Interviewer: The target is a PTS EIIB type-3 domain-containing protein from Coprobacillaceae: MNLLKILICCGGGFSSSYVTTRMQKQIKENHLENQVQIDFSPFSLMHEVIDQYDVVMCCPHLLMEIKLHFKDTGVPLYVLPPRMYGLMKLTEIVDDAKGVIDIYKQTKQNPVYFPGEENILRVTRINSYRHTHGGKDYGDI

The starting design is an 85-residue minibinder: SNYARKVRVLRQMVKQLIAAVRKYGVDQEMARTFAENVDSMSKDDLKMGIIMLTAQLDEADYDVRVEDKNGKGVVTVEPKPEAQQ

Modelled complex:
Amino acid sequence: MNLLKILICCGGGFSSSYVTTRMQKQIKENHLENQVQIDFSPFSLMHEVIDQYDVVMCCPHLLMEIKLHFKDTGVPLYVLPPRMYGLMKLTEIVDDAKGVIDIYKQTKQNPVYFPGEENILRVTRINSYRHTHGGKDYGDI
Amino acid sequence: SNYARKVRVLRQMVKQLIAAVRKYGVDQEMARTFAENVDSMSKDDLKMGIIMLTAQLDEADYDVRVEDKNGKGVVTVEPKPEAQQ
Repeated sequence: MNLLKILICCGGGFSSSYVTTRMQKQIKENHLENQVQIDFSPFSLMHEVIDQYDVVMCCPHLLMEIKLHFKDTGVPLYVLPPRMYGLMKLTEIVDDAKGVIDIYKQTKQNPVYFPGEENILRVTRINSYRHTHGGKDYGDI
Repeated sequence: SNYARKVRVLRQMVKQLIAAVRKYGVDQEMARTFAENVDSMSKDDLKMGIIMLTAQLDEADYDVRVEDKNGKGVVTVEPKPEAQQ
């Protein structure tokens, strides 16, 4: 059984501490300690640690910094839809992380977007892409 | 300065969103934690606060509009039509 390693990339400070605490609580409540590892990094330090992870998931207010400064090192980066970021529901975030990894394997495009969601700030879903689309396959490329 | 004005407006928005979550929201611990920290939150923290607090109200079936009206942060919160009983 493989551990899924997710790096959540936020701005620093209070909000990153709050997000960290909230996500770790959900991992414990869902009994996922042996299946999912979630760590956090400010964007300015992300490239120092990114190779330790399977996927990077970023808060949406970093979108411009990502467009300007992100460098693809072989790890997919995904900007979370605003409502998914705001609710921080672990199981939905984990499901999107798996989809992002699958799309990256097929397309090698980075940052990764699900089909039709290239304007991420206008995406309104609160659940993962697969759950929102009835379990449809991400890999149709 | 323009930076200081933007931060002041964002803080006004977050303070109003905290009050709304305290009144209508599900996650009262979030409201308390943000209230304890709002006066020391950076610009980036305030932007994250707007996203998170707005999502809490939306989950509680409220529509939220956040506006800069002539240098004043204004938050409007109304029940969603189909959720009113």

Where do they meet?

Designer: Binder helix 2 lies against target Phe14 and Tyr18, while helix 3 runs from target Ser15 past His61 and Tyr85 to Leu87. Every structure is computed, and every verdict on binding comes from a predicted interface, not a measurement.

Interviewer: The first round mutates the binder with Asp45Val. What happens?

Designer: Asp45 hydrogen-bonds to target Ser15, including its backbone. The variant ranks far worse than the start, which remains the running best. No reliable placement emerges, plausibly because valine's side chain cannot form those bonds.

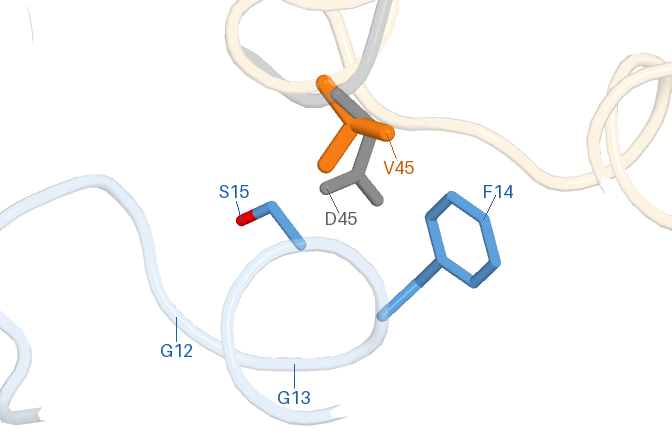
Asp45Val near target Gly12, Gly13, Phe14 and Ser15, with the old side chain gray, the new one orange and target residues blue. Dashes in these pictures mark polar contacts in a single prediction; a bond that most other predictions lack is treated as absent in the text.

Interviewer: What about Met48Glu?

Designer: Met48 rests against target Ser15, His61 and Tyr85. This is a better predicted binder and becomes the running best. Glu48 hydrogen-bonds to target Ser15, His61 and the backbone of Gly11 and Gly12, while binder Asp44 gains a bond to His61. The glycine-rich loop probably offers backbone NH groups that suit a carboxylate.

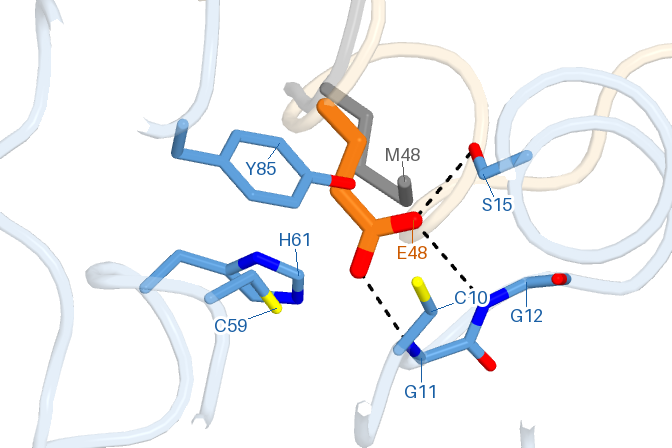
Met48Glu beside target Gly11, Gly12, Ser15 and His61.

Interviewer: And Glu29Ser/Met52Glu?

Designer: Glu29 has no lasting contact, while Met52 now sits against target Tyr18, Gly86 and Met88. The pair ranks worse and is dropped. Glu52 only grazes the surface, and binder Asp27 loses its salt bridge to target Arg22. A charge probably suits this greasy patch poorly, though neither mutation is isolated.

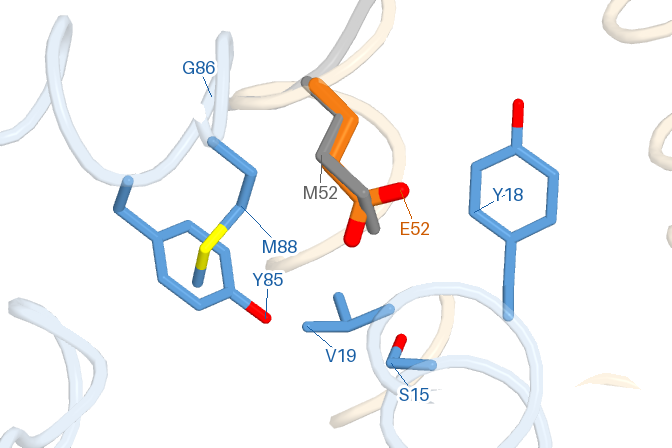
Met52Glu near target Tyr18, Val19, Gly86 and Met88.

Interviewer: How does Glu48Trp fare?

Designer: Glu48 holds the target's glycine-rich loop, Ser15 and His61. The modelled interface deteriorates sharply. Tryptophan lies against target Phe14, Tyr18 and Val19 and bonds to Tyr85, suggesting that the ring cannot fit where the carboxylate does.

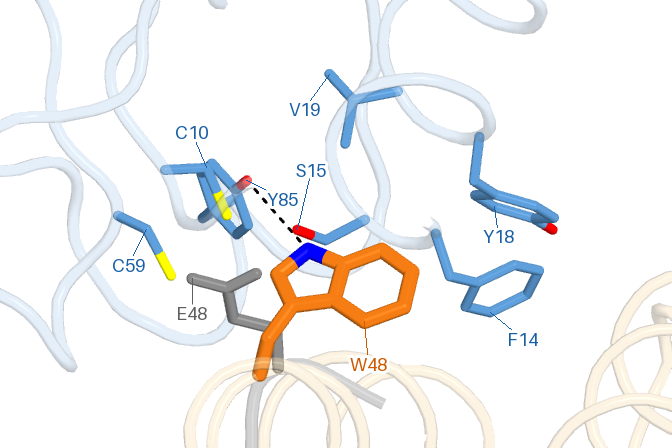
Glu48Trp among target Phe14, Tyr18, Val19 and Tyr85.

Interviewer: What does Glu48Arg/Gln56Leu do?

Designer: It replaces the same loop-bound glutamate and a glutamine that skims target Leu87. The result is a much poorer predicted binder. Leu56 still only skims, while Arg48 bonds to target Ser15, Ser16 and the Gly12 backbone. Hydrogen bonds alone seem insufficient, so charge or size probably matters.

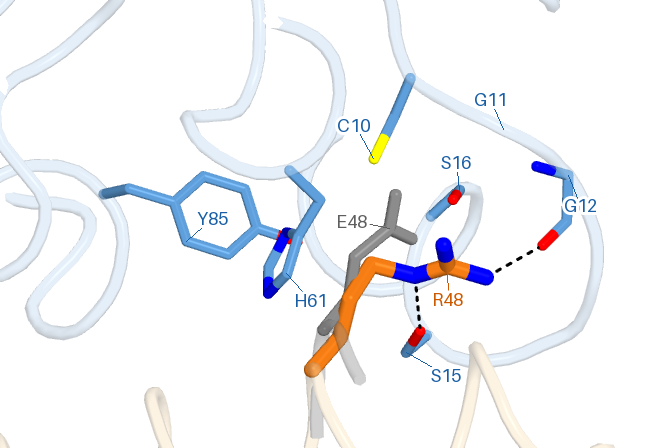
Glu48Arg beside target Gly12, Ser15, Ser16 and His61.

Interviewer: And Ala55Pro/Glu59Ala?

Designer: Ala55 touches target Gly86 and Leu87; Glu59 touches Leu87 and forms a salt bridge with target Lys89. The pair is expected to hurt. Pro55 keeps its neighbors, but Ala59 loses contact. Proline may strain the helix, or the shortened side chain at 59 may be responsible.

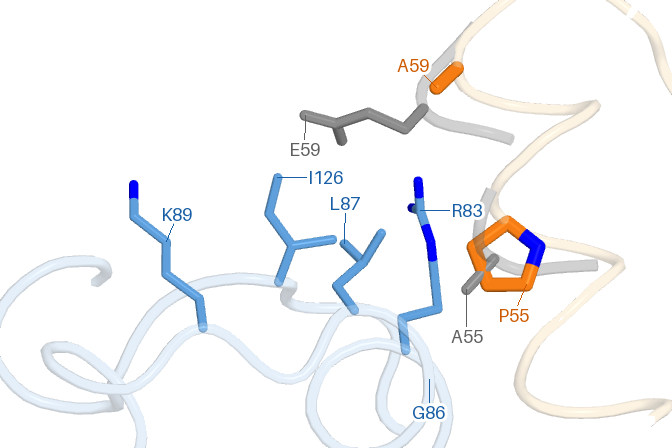
Ala55Pro/Glu59Ala near target Gly86, Leu87 and Lys89.

Interviewer: What comes of Asp27Gly/Met52Gln?

Designer: Asp27 pairs with target Arg22, and Met52 covers target Tyr18, Gly86 and Met88. This ranks worse. The salt bridge disappears, and Gln52 retains only Tyr18. Either loss could explain the decline.

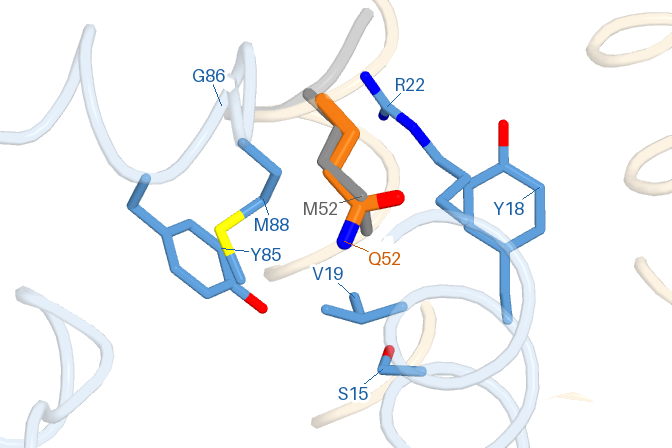
Met52Gln near target Tyr18, Arg22, Gly86 and Met88.

Interviewer: How about Met41Val/Ile51Tyr?

Designer: Met41 leans on target Phe14, and Ile51 nestles among target Pro60, Pro82 and Tyr85. The variant ranks far worse, with no dependable docked arrangement. Tyrosine may be too bulky there, but there are no contacts to show which mutation matters.

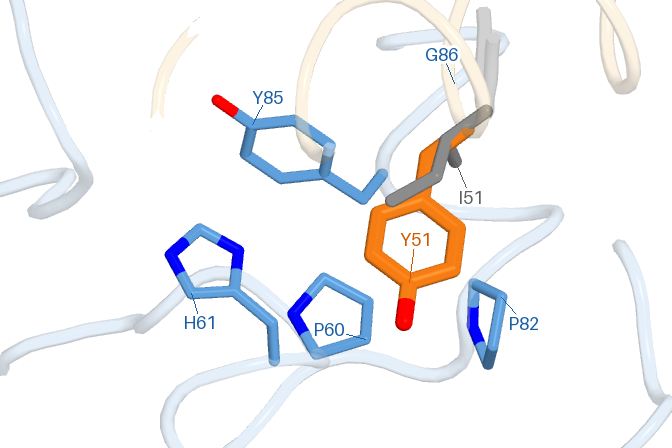
Ile51Tyr among target Pro60, Pro82 and Tyr85.

Interviewer: And Met52Ile/Glu59Asp?

Designer: Met52 contacts target Tyr18, Gly86 and Met88, and Glu59 reaches target Leu87 and Lys89. The modelled interface improves, so both mutations join Glu48 in the running best. Ile52 settles against target Val19 and Tyr85, while Asp59 keeps Leu87 without the salt bridge. Binder Glu48 gains a bond to the target's Ser16 backbone, though binder Asp44 loses contacts. Isoleucine may seat the helix better, but the credit belongs to the pair.

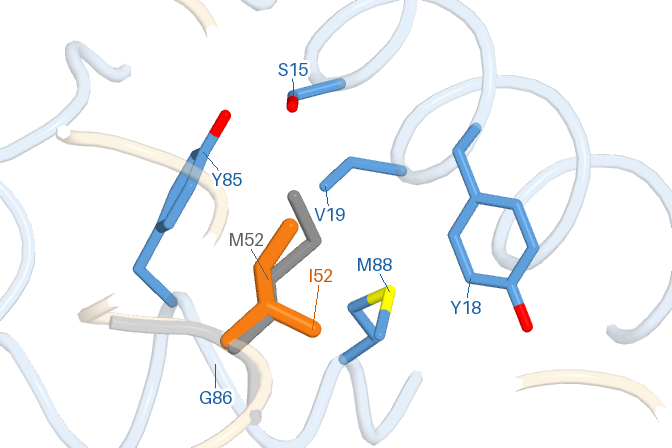
Met52Ile beside target Tyr18, Val19 and Tyr85.

Interviewer: What happens with Met30Phe/Gly49Tyr?

Designer: Met30 lies on target Tyr18, and Gly49 scarcely meets target Ser15. This is a far poorer predicted binder. Phe30 keeps Tyr18, and Tyr49 bonds to the backbone of target Phe14 and Ser15, but binder Thr33 and Phe34 lose Phe14. The added tyrosine may wedge helix 2 away.

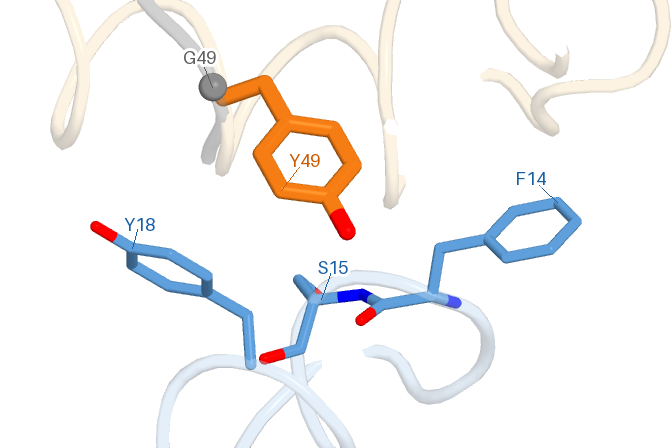
Gly49Tyr near target Phe14, Ser15 and Tyr18.

Interviewer: What about Ile52Phe/Asp59Leu?

Designer: Ile52 touches target Val19 and Tyr85, and Asp59 touches target Leu87. The pair is expected to hurt badly. Phe52 adds target Gly86 and Met88, but Leu59 disengages and binder Glu48 loses its bond to the target's Ser16 backbone. Extra bulk may shift the helix.

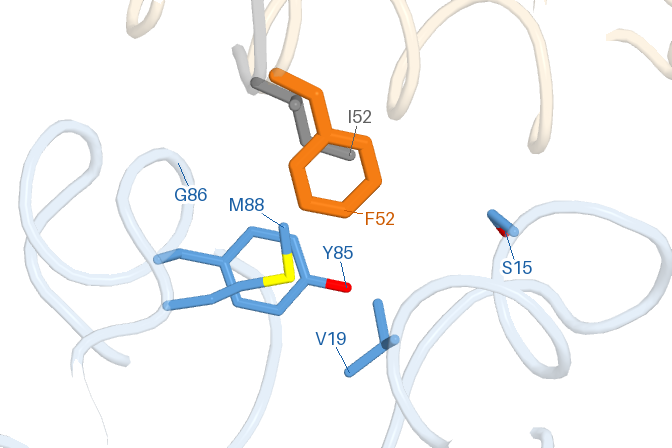
Ile52Phe among target Val19, Tyr85, Gly86 and Met88.

Interviewer: And Asp45Ser/Lys47Ile?

Designer: Asp45 now bonds to the backbone of target Phe14 and Ser15, and Lys47 rests on target His61. This ranks better, and both enter the running best. Ser45 keeps those bonds and adds the target's Gly12 backbone, Ile47 stays on His61, and binder Asp44 regains target Gly11 and His61. A small hydroxyl may fit the loop without crowding another negative charge beside binder Glu48.

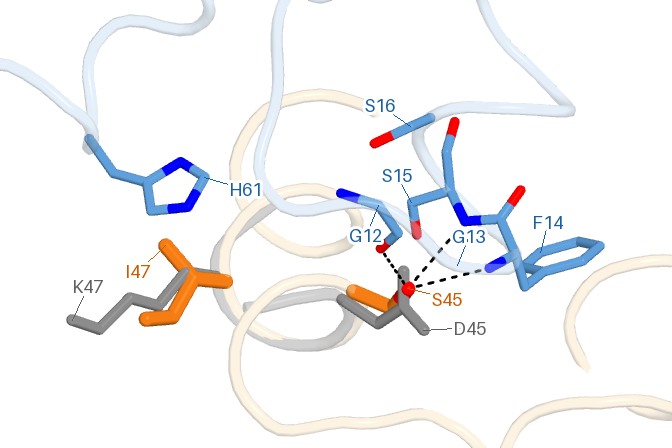
Asp45Ser/Lys47Ile beside target Gly12, Phe14, Ser15 and His61.

Interviewer: How does Thr33Ile/Gln56Asn fare?

Designer: Thr33 meets target Phe14 and Tyr18, while Gln56 now bonds to the target's Gly86 backbone. The ranking is essentially unchanged, and neither mutation is kept. The replacements make the same contacts, suggesting some tolerance at these positions.

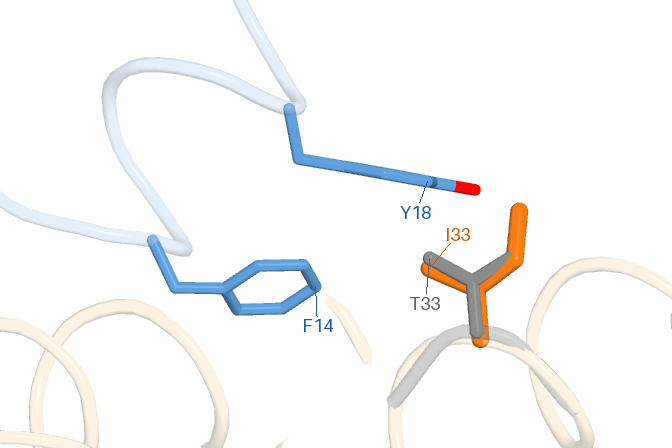
Thr33Ile beside target Phe14 and Tyr18.

Interviewer: What does Glu48Met/Ile52Met do?

Designer: Glu48 now bonds to target Gly11, Ser16 and Tyr85, and Ile52 covers target Val19, Tyr85 and Gly86. With the starting methionines restored, the modelled interface deteriorates greatly. Both fit against the target, but Met48 makes none of glutamate's hydrogen bonds, which probably explains part of the drop.

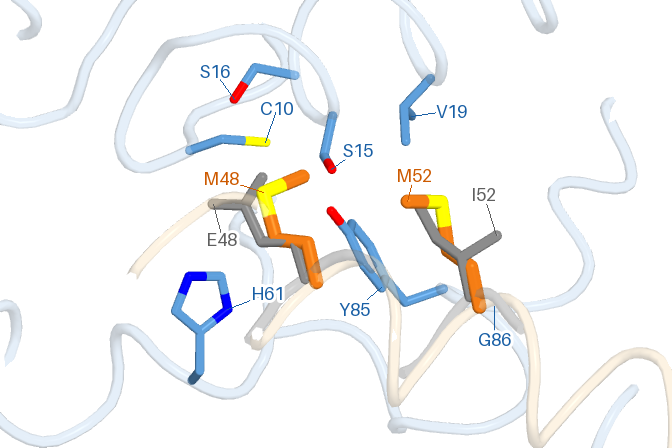
Glu48Met/Ile52Met near target Ser16, Val19, His61 and Tyr85.

Interviewer: And Asp44Asn/Glu48Tyr?

Designer: Asp44 touches target Gly11 and bonds to His61, next to the loop-bound Glu48. The variant ranks much worse. Asn44 only brushes target His61; Tyr48 bonds to it but makes no backbone bonds. Losing both carboxylates probably loosens the hold on this region.

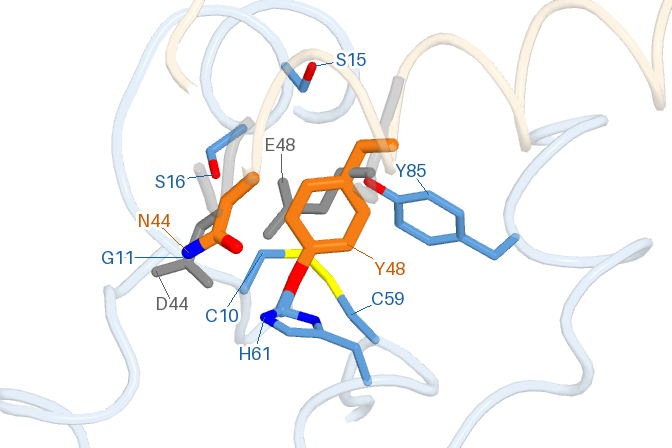
Asp44Asn/Glu48Tyr near target Gly11, Ser16 and His61.

Interviewer: What comes of Met30Leu/Ile52Arg?

Designer: Met30 contacts target Tyr18, and Ile52 occupies the patch around target Val19. This is a much poorer predicted binder. Leu30 keeps its contact and Arg52 bonds to target Ser15 and Tyr85, but binder Ser45 loses its bonds to Ser15. A long, charged side chain may disturb the neighboring fit.

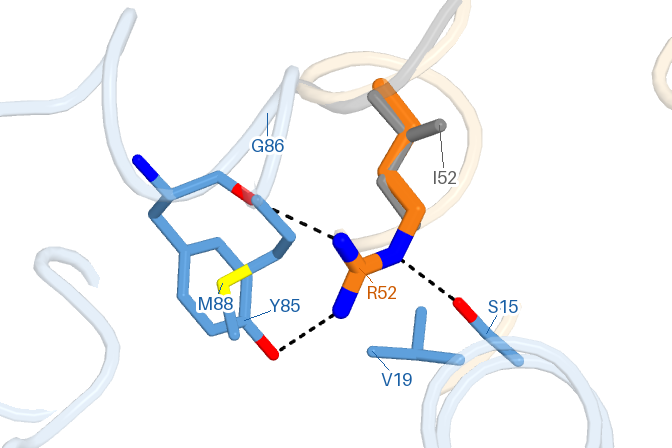
Ile52Arg among target Ser15, Val19 and Tyr85.

Interviewer: How about Ile47Lys?

Designer: Ile47 lies against target His61. The reversal ranks about the same, so isoleucine stays. Lysine touches His61 too, although binder Glu48 loses its bond to target Tyr85. This points to Asp45Ser as the main source of the earlier paired gain.

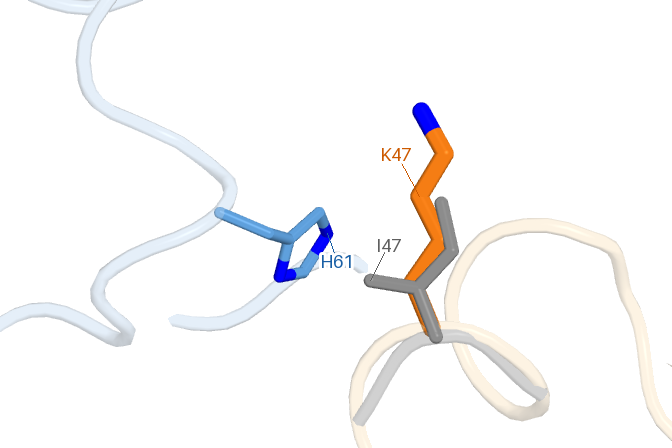
Ile47Lys beside target His61.

Interviewer: And Glu48Tyr/Ile52Leu?

Designer: Glu48 bonds to target Gly11, Ser16 and Tyr85, while Ile52 sits on the Val19 patch. The modelled interface deteriorates steeply. Leu52 still covers that patch, and Tyr48 bonds to target Gly11 and His61, but the Ser16 bonds vanish and binder Asp44 loses its contacts. The ring again seems a poor substitute for a carboxylate, though it is not isolated here.

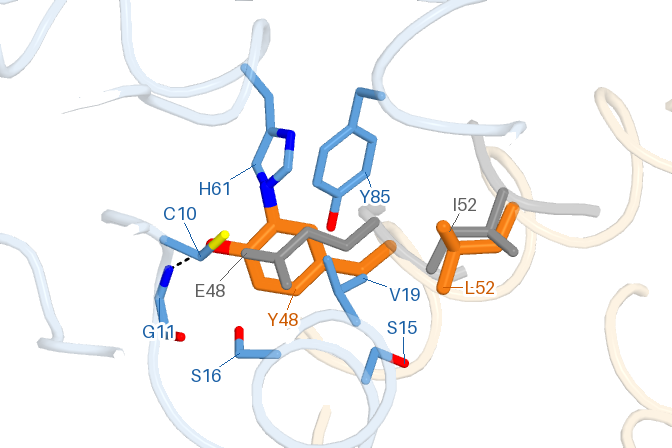
Glu48Tyr/Ile52Leu near target Gly11, Val19, His61 and Tyr85.

Interviewer: What happens with Glu48Asn/Gln56Val?

Designer: Glu48 reaches the backbone of target Gly11 and Ser16, and Gln56 that of target Gly86. The pair is expected to hurt. Asn48 bonds to target His61 instead, and Val56 makes only glancing contact. Asparagine is neutral and probably too short to reach the loop, though the bond lost at 56 may contribute.

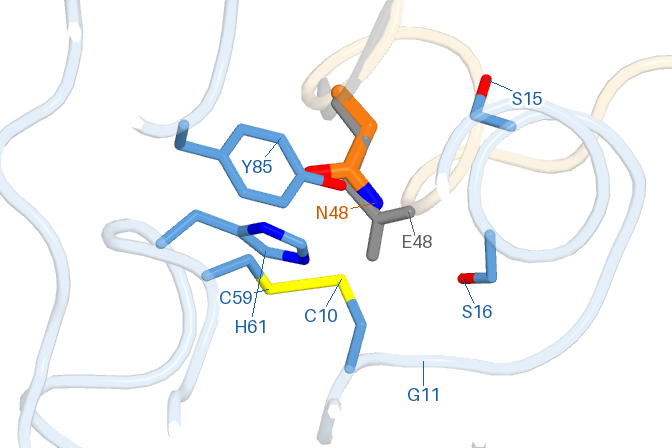
Glu48Asn near target Gly11, Ser16, His61 and Tyr85.

Interviewer: Which design is best overall?

Designer: The one carrying Asp45Ser/Lys47Ile/Met48Glu/Met52Ile/Glu59Asp, a far better predicted binder than the start: SNYARKVRVLRQMVKQLIAAVRKYGVDQEMARTFAENVDSMSKDSLIEGIIILTAQLDDADYDVRVEDKNGKGVVTVEPKPEAQQ

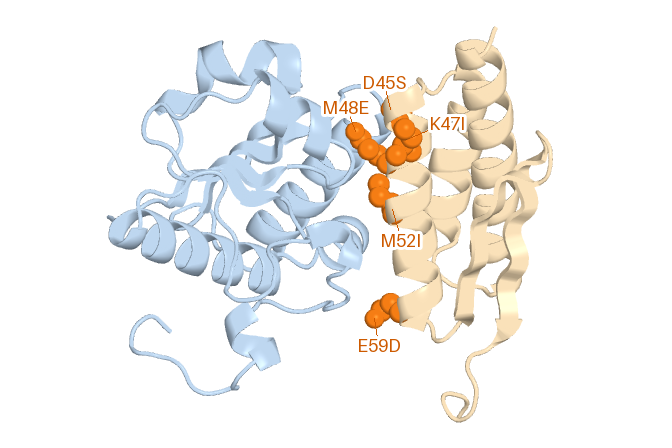
The whole final complex, with the target pale blue, the binder pale orange and side chains that differ from the start as orange spheres.

Interviewer: So what does this target want from a binder?

Designer: Above all, the predictions favor glutamate at binder position 48, reaching the backbone of target Gly11 and Ser16. They favor a small hydrogen-bonding residue at 45, preferably serine, and a medium-sized hydrophobic one such as isoleucine at 52, against target Val19 and Tyr85. Around these, binder Asp44 meets target His61, binder Ile51 sits between target Pro60 and Pro82, and helix 2 covers target Phe14 and Tyr18. Binder positions 33, 47 and 56 allow some variation.

The predictions argue against replacing Glu48 or putting valine at 45. With less certainty, because the mutations come in pairs, they also disfavor charged, polar or aromatic residues at 52, large rings at 49 and 51, and proline within helix 3.